Designing a nanobody against the phosphocarrier protein HPr

The target, a bacterial HPr family phosphocarrier protein: MKEIKHIIKDPQGIHARPAGVLVKKAGEFSSKITITNKGKQADAKRILAVMSLGAKSGEELDFLIEGEDEQVAFEAISEFLKENL

The starting nanobody: QVQLVESGGGLVQAGGSLRLSCAASGFTSSIIYMNWFRRAPGKEREFVAAIRWSSGSTFYTDSVQGRFTISRDHAKNTVSLQMNSLRPEDTAVYYCAANARRGGGAELYWGQGTRVTVSA

Modelled complex:
Amino acid sequence: MKEIKHIIKDPQGIHARPAGVLVKKAGEFSSKITITNKGKQADAKRILAVMSLGAKSGEELDFLIEGEDEQVAFEAISEFLKENL
Amino acid sequence: QVQLVESGGGLVQAGGSLRLSCAASGFTSSIIYMNWFRRAPGKEREFVAAIRWSSGSTFYTDSVQGRFTISRDHAKNTVSLQMNSLRPEDTAVYYCAANARRGGGAELYWGQGTRVTVSA
Repeated sequence: MKEIKHIIKDPQGIHARPAGVLVKKAGEFSSKITITNKGKQADAKRILAVMSLGAKSGEELDFLIEGEDEQVAFEAISEFLKENL
Repeated sequence: QVQLVESGGGLVQAGGSLRLSCAASGFTSSIIYMNWFRRAPGKEREFVAAIRWSSGSTFYTDSVQGRFTISRDHAKNTVSLQMNSLRPEDTAVYYCAANARRGGGAELYWGQGTRVTVSA
């Protein structure tokens, strides 16, 4: 099990473009990837769930990654977050 | 049928080098990442390195950073792991693994492993 905590730096929060890229990246892995934001959870592989978080700039995203490829998923998603949110 | 076959394992003295290879077959254009994992005696399987098949972007676990290099060959459908400056703690069965798209999602496929023994 791997966990990422990330503070959103994008002034628009998780808007449609970064949400789409995130969902596509999460879908590259067999691991279960769950996002928590302000107590609300979303499957990171489903665009409508991610968008429904309503996550804004300055808020914390908590990713929980669990599965056989969890380490490579952790690395790839960490890199995406650093560069894009 | 999809298949991953590792080769190149063996016995080497500490400080030595080995090159592992993994041939992938039955994967059309569905491979997303190729990976190396290892299982040391008495331990759980752990991640070693990965390469994104399309871009060549690489990831390494901290303990091998700077000593191991993962590379890919599109023409041969192979991934390799060059292991330099080997230590006794690198002793393990090394597994090739592939993240590949199947149906609506990605799955992880495993090879049978190749044994690496690093003697003091």

The target site is strongly acidic. Helices supply G27, E28, Q71, V72, E75, A76 and E79, and loops supply F29, S30, E68 and D69. Numbering runs sequentially along each chain, with no antibody scheme. Every structure and outcome here is computed, and none is measured. Each variant is made from, and compared with, the best design so far.

Problem. Binder A106 in CDR3 rests against target E28 and F29, while binder G103 and E107 make no lasting contact. Does predicted binding get worse or better with G103S/A106N/E107Y?

Solution. Worse, most likely, so the starting design stays. N106 hydrogen-bonds to the backbone of target G27 and keeps E28 but loses F29. The lost nonpolar contact may matter, though the three swaps cannot be separated here.

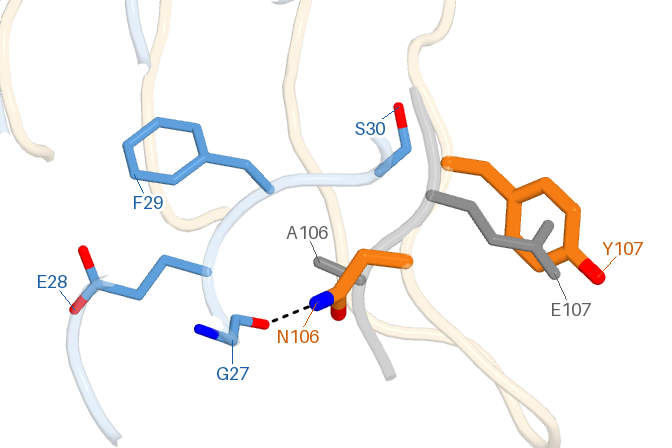
A106N/E107Y near target G27, E28, F29 and S30, with old side chains gray, new ones orange and target residues blue. Dashes in these pictures mark polar contacts in a single prediction; the text follows the consensus of the predictions, so the two can differ.

Problem. Binder S57 in CDR2 has no steady partner. Hypothetically, would S57K make the nanobody worse at binding or better?

Solution. Better, by prediction, and the swap is kept. K57 forms a salt bridge with target E79, probably because the long, positive lysine reaches an acid that serine cannot.

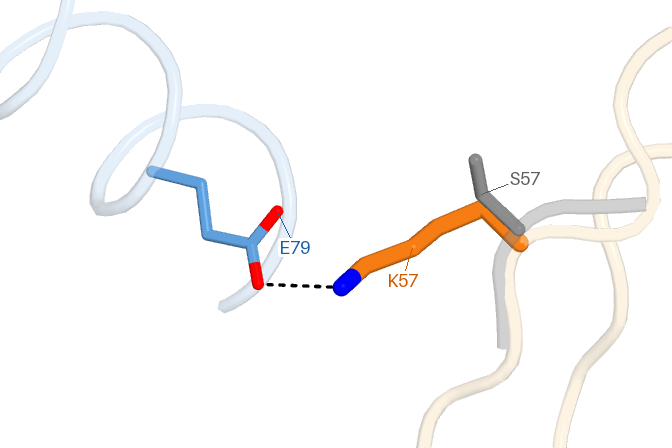
S57K beside target E79.

Problem. In CDR1, binder I32 lies against target E28 and N35 grazes target V72. Binder F59 in CDR2 covers target V72, E75 and A76. Does I32H/N35M/F59L disrupt association?

Solution. No, predicted association is promoted, and all three swaps carry forward. H32 stays on target E28, M35 settles against V72, and L59 meets Q71, V72 and E75. Binder Y33 loses target E28, and binder L108 loses target D69. Better nonpolar packing around V72 is a plausible cause, but no single swap can take the credit.

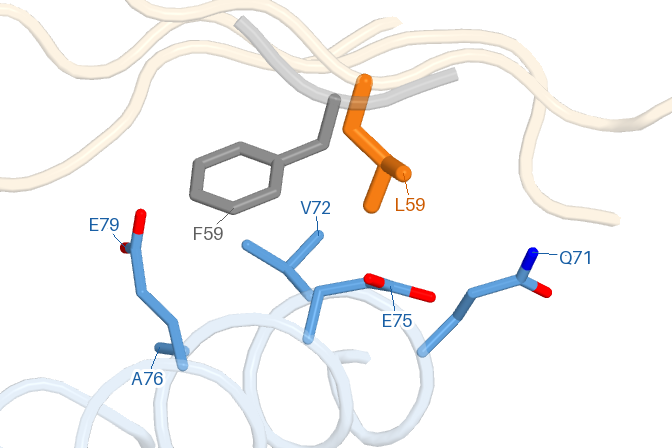
F59L beside target Q71, V72, E75, A76 and E79.

Problem. Binder K57 pairs with target E79. Does K57F sacrifice predicted binding strength?

Solution. Yes, predicted strength is sacrificed, so lysine stays. F57 finds no stable contact. Both uncharged residues tried here trail lysine, which suggests that the salt bridge provides the benefit.

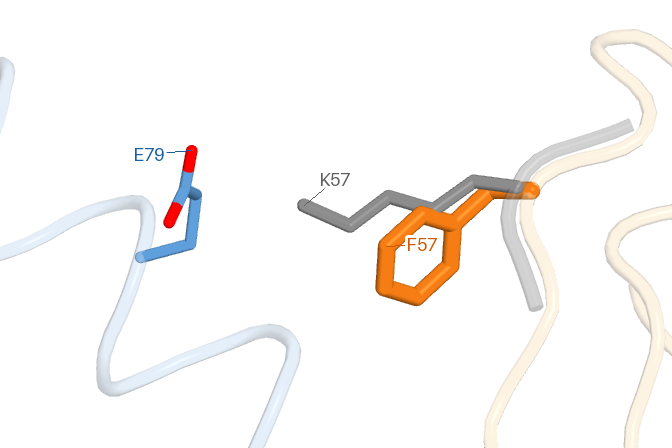
K57F beside target E79.

Problem. Binder Y33 in CDR1 sits against target F29 and V72. Rank Y33L against the best design so far: which is predicted to bind more strongly?

Solution. The best design so far is predicted to be stronger, and Y33 stays. L33 touches the same two residues, but binder M35 shifts from target V72 to D69. The aromatic ring may fill this patch better and support its neighbor.

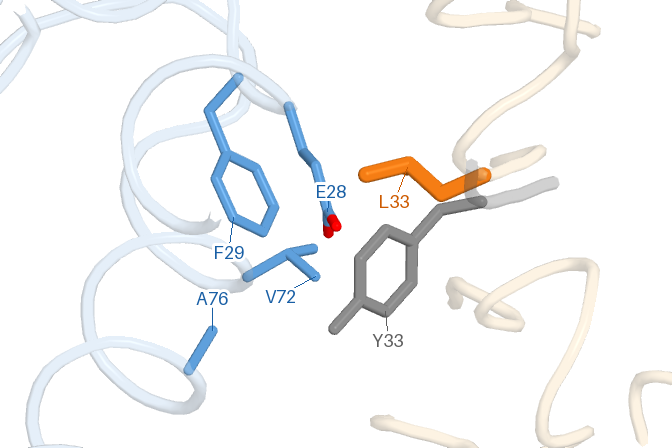
Y33L among target E28, F29, V72 and A76.

Problem. Binder Y33 contacts target F29 and V72, A50 in CDR2 contacts target V72, and L108 in CDR3 contacts target E68. If we introduce Y33W/A50I/L108Y, should we expect improvement?

Solution. No, expect a large decline, and the swaps are dropped. The variant has no reliable bound position, so its contacts cannot be read. Three larger side chains may overcrowd the interface.

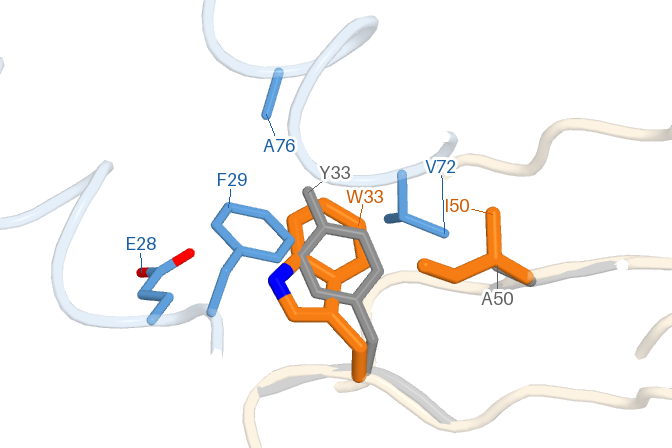
Y33W/A50I laid onto the earlier design's pose, near target E28, F29, V72 and A76.

Problem. Binder L108 leans on target E68. Does predicted binding get worse or better with L108V?

Solution. Better, most likely, and valine is kept. V108 touches both target E68 and D69, and binder W110 gains a hydrogen bond to E68, although binder F47 and A50 ease off target V72. The shorter side chain may let this edge of the nanobody sit closer to the acidic loop.

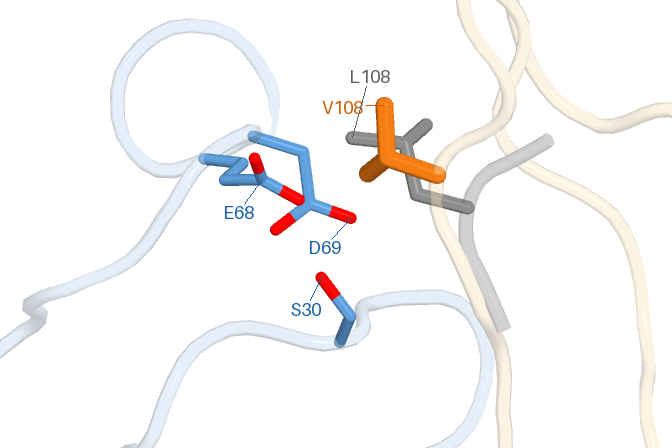
L108V beside target S30, E68 and D69.

Problem. Binder A50 now only brushes target V72. Would A50V make the nanobody worse at binding or better?

Solution. Far worse, by prediction, so alanine stays. V50 does reach V72, and binder Y33 gains a hydrogen bond to target E28. However, binder L59 loses target Q71 and V72, and binder R45 loses its salt bridge to target E68. The added bulk seems to wedge other contacts apart.

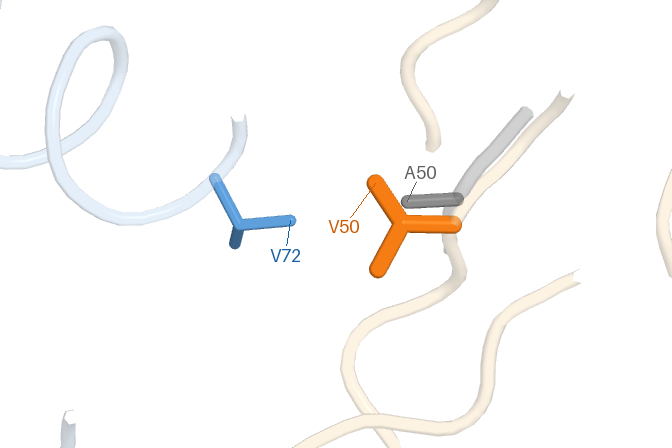
A50V beside target V72.

Problem. Binder L59 rests on target Q71 and V72. Does L59W disrupt association?

Solution. Yes, predicted association is disrupted, and leucine stays. W59 instead meets target E75 and hydrogen-bonds to E79. Binder Y33 and F47 gain contacts, but the bridge from binder R45 to target E68 disappears. The large ring probably shifts the fit unfavorably.

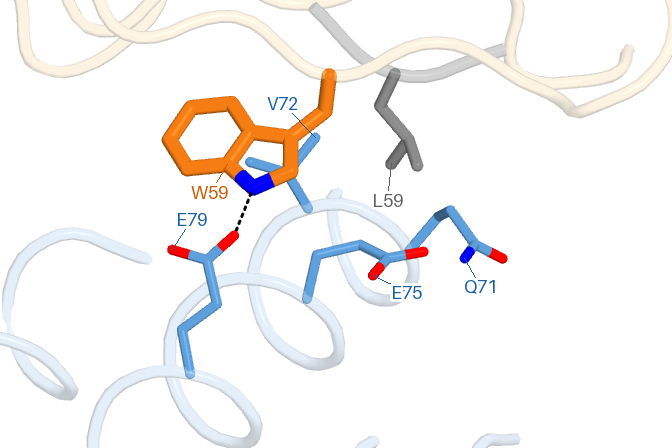
L59W beside target Q71, V72, E75 and E79.

Problem. Binder Y33 touches target F29 and V72, and R52 in CDR2 forms a salt bridge with target E28. Binder N99 in CDR3 hydrogen-bonds to target D69 and the E28 backbone. Does Y33S/R52A/N99F sacrifice predicted strength?

Solution. Yes, predicted strength falls sharply, and the variant is set aside. No dependable pose emerges. The swaps remove a ring, a charge and a hydrogen-bonding amide together, so each one's share is unknown.

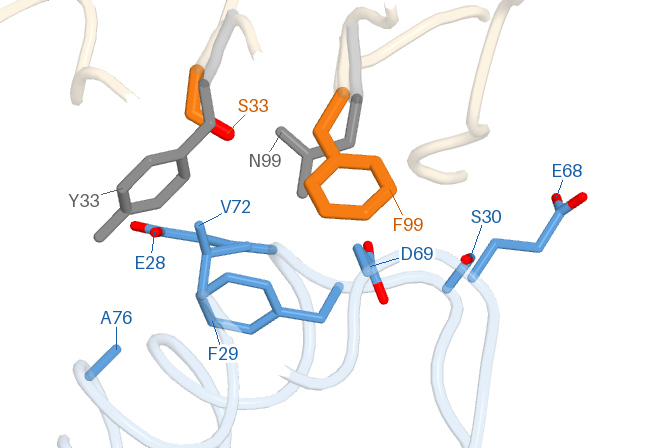
Y33S/N99F laid onto the earlier design's pose, near target E28, F29, D69 and V72.

Problem. Binder H32 lies against target E28. Which is predicted to bind more strongly, H32R or the best design so far?

Solution. Neither; they look equivalent in the prediction, and histidine stays. R32 touches E28 without forming a salt bridge, while binder A106 trades target E28 for S30. Merely placing a positive charge near an acid seems insufficient.

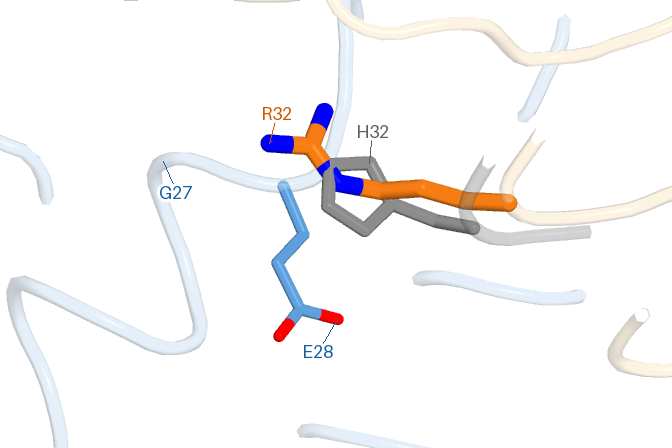
H32R beside target G27 and E28.

Problem. Binder Y33 contacts target F29 and V72, L59 contacts target Q71 and V72, and V108 contacts target E68 and D69. Should we expect Y33D/L59G/V108I to improve the binder?

Solution. No, expect a steep decline, and nothing is kept. The nanobody adopts a different pose, with I108 on target V23 and G27. D33 only skims target R46, I47 and L48, and G59 skims target L48. Stripping side chains from around V72 while adding an acid probably disfavors the original, acidic site.

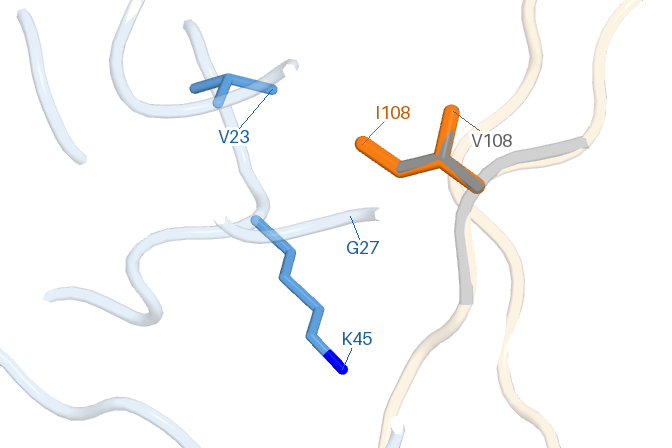
V108I near target V23, G27 and K45, with the old binder laid onto the new pose.

Problem. Binder V108 sits against target E68 and D69. Does predicted binding get worse or better with V108K?

Solution. Worse, most likely, so valine stays. K108 touches target S30 and forms a salt bridge with D69, and binder F37, F47 and A50 gain contacts. Yet K108 leaves target E68, and binder W110 loses its hydrogen bond there. A compact fit may matter more than charge at this position.

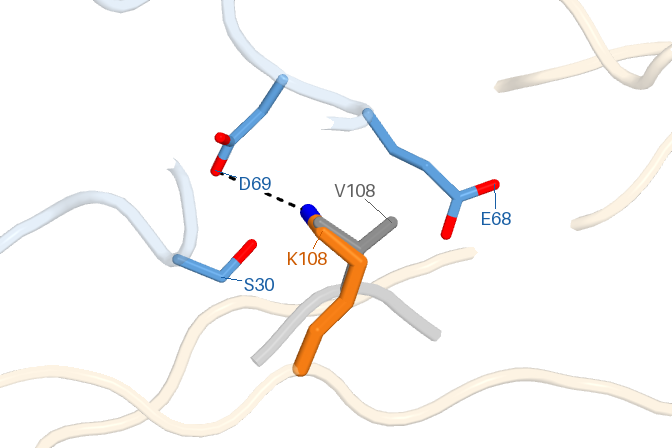
V108K beside target S30, E68 and D69.

Problem. Binder H32 touches target E28, M35 touches target D69 and V72, and V108 touches target E68 and D69. Would H32I/M35N/V108I make binding worse or better?

Solution. Far worse, by prediction, and the swaps are dropped. I32 keeps target E28, but N35 hardly reaches V72 and I108 holds only E68. Binder N99 also loses its bond to the target E28 backbone. Poorer packing around D69 and V72 is a likely cause, with no one swap isolated.

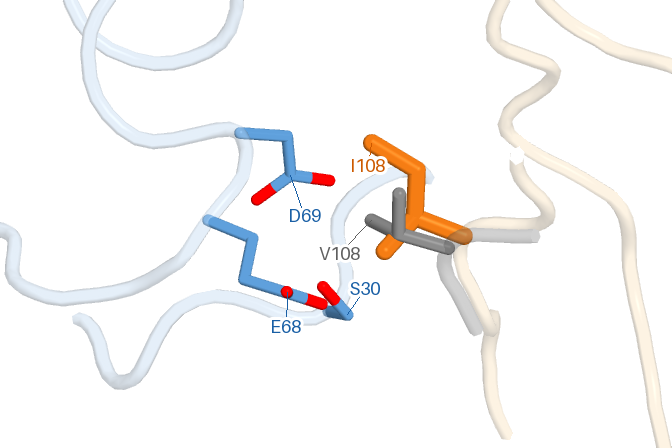
V108I beside target S30, E68 and D69.

Problem. Binder H32 meets target E28, A106 meets target E28 and F29, and V108 meets target E68 and D69. Does H32N/A106I/V108H disrupt association?

Solution. Yes, predicted association is severely disrupted, and the variant is discarded. N32 merely grazes target E28, I106 loses F29, and H108 only brushes S30 and D69. Binder M35 comes off target V72 too, suggesting a loosening across the interface.

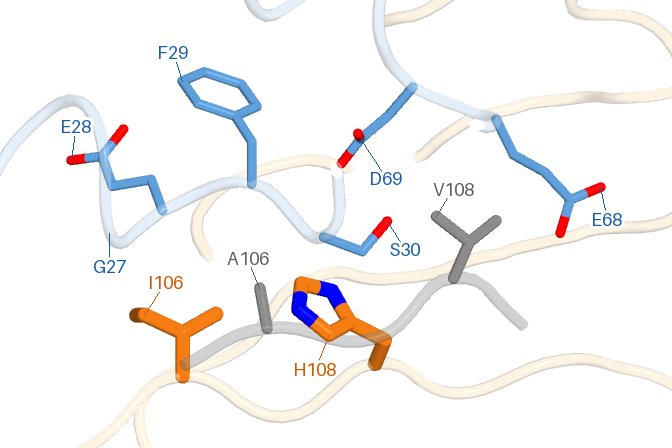
A106I/V108H near target E28, F29, S30, E68 and D69.

Problem. Binder E107 in CDR3 scarcely reaches target S30. If we introduce E107Y, should we expect improvement?

Solution. No, expect no meaningful change, and glutamate stays. Y107 is just as peripheral. Binder R101 gains a hydrogen bond to the target G27 backbone, while binder N99 and A106 lose contacts with target E28. This hints that the decline with G103S/A106N/E107Y comes from its other swaps, although the surrounding design differs.

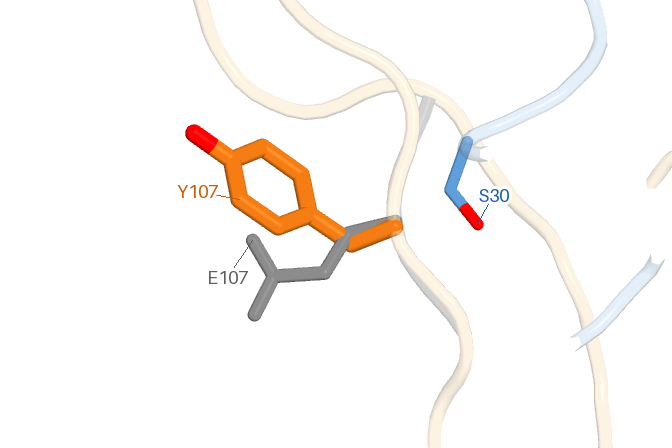
E107Y beside target S30.

The best design overall carries I32H/N35M/S57K/F59L/L108V and is predicted to bind far better than the start, with a confidently modelled interface: QVQLVESGGGLVQAGGSLRLSCAASGFTSSIHYMMWFRRAPGKEREFVAAIRWSSGKTLYTDSVQGRFTISRDHAKNTVSLQMNSLRPEDTAVYYCAANARRGGGAEVYWGQGTRVTVSA

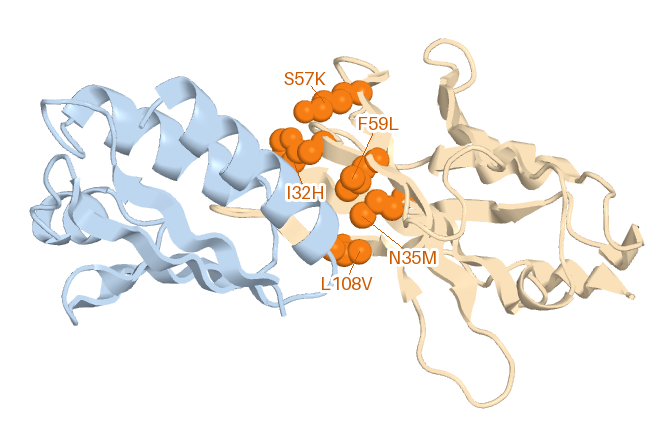
The final complex, with the target pale blue, the binder pale orange and side chains that differ from the start as orange spheres.

The predictions favor a binder that covers target F29 and V72 with closely fitting side chains: aromatic Y33, flexible M35 and medium-sized L59, with small A106 alongside and F47 against target Q71. Around that patch, they favor specific partners for the acids. Binder R52, K57 and R45 form salt bridges with target E28, E79 and E68, respectively, while binder N99 and W110 hydrogen-bond to target D69 and E68.

Single swaps give the clearest support to tyrosine at binder position 33, alanine at 50, lysine at 57, leucine at 59 and valine at 108, while positions 32 and 107 look more tolerant. The predictions disfavor extra bulk at 50, 59 or 108, losing the ring at 33 or the charge at 57, and adding a salt bridge at the expense of close fit.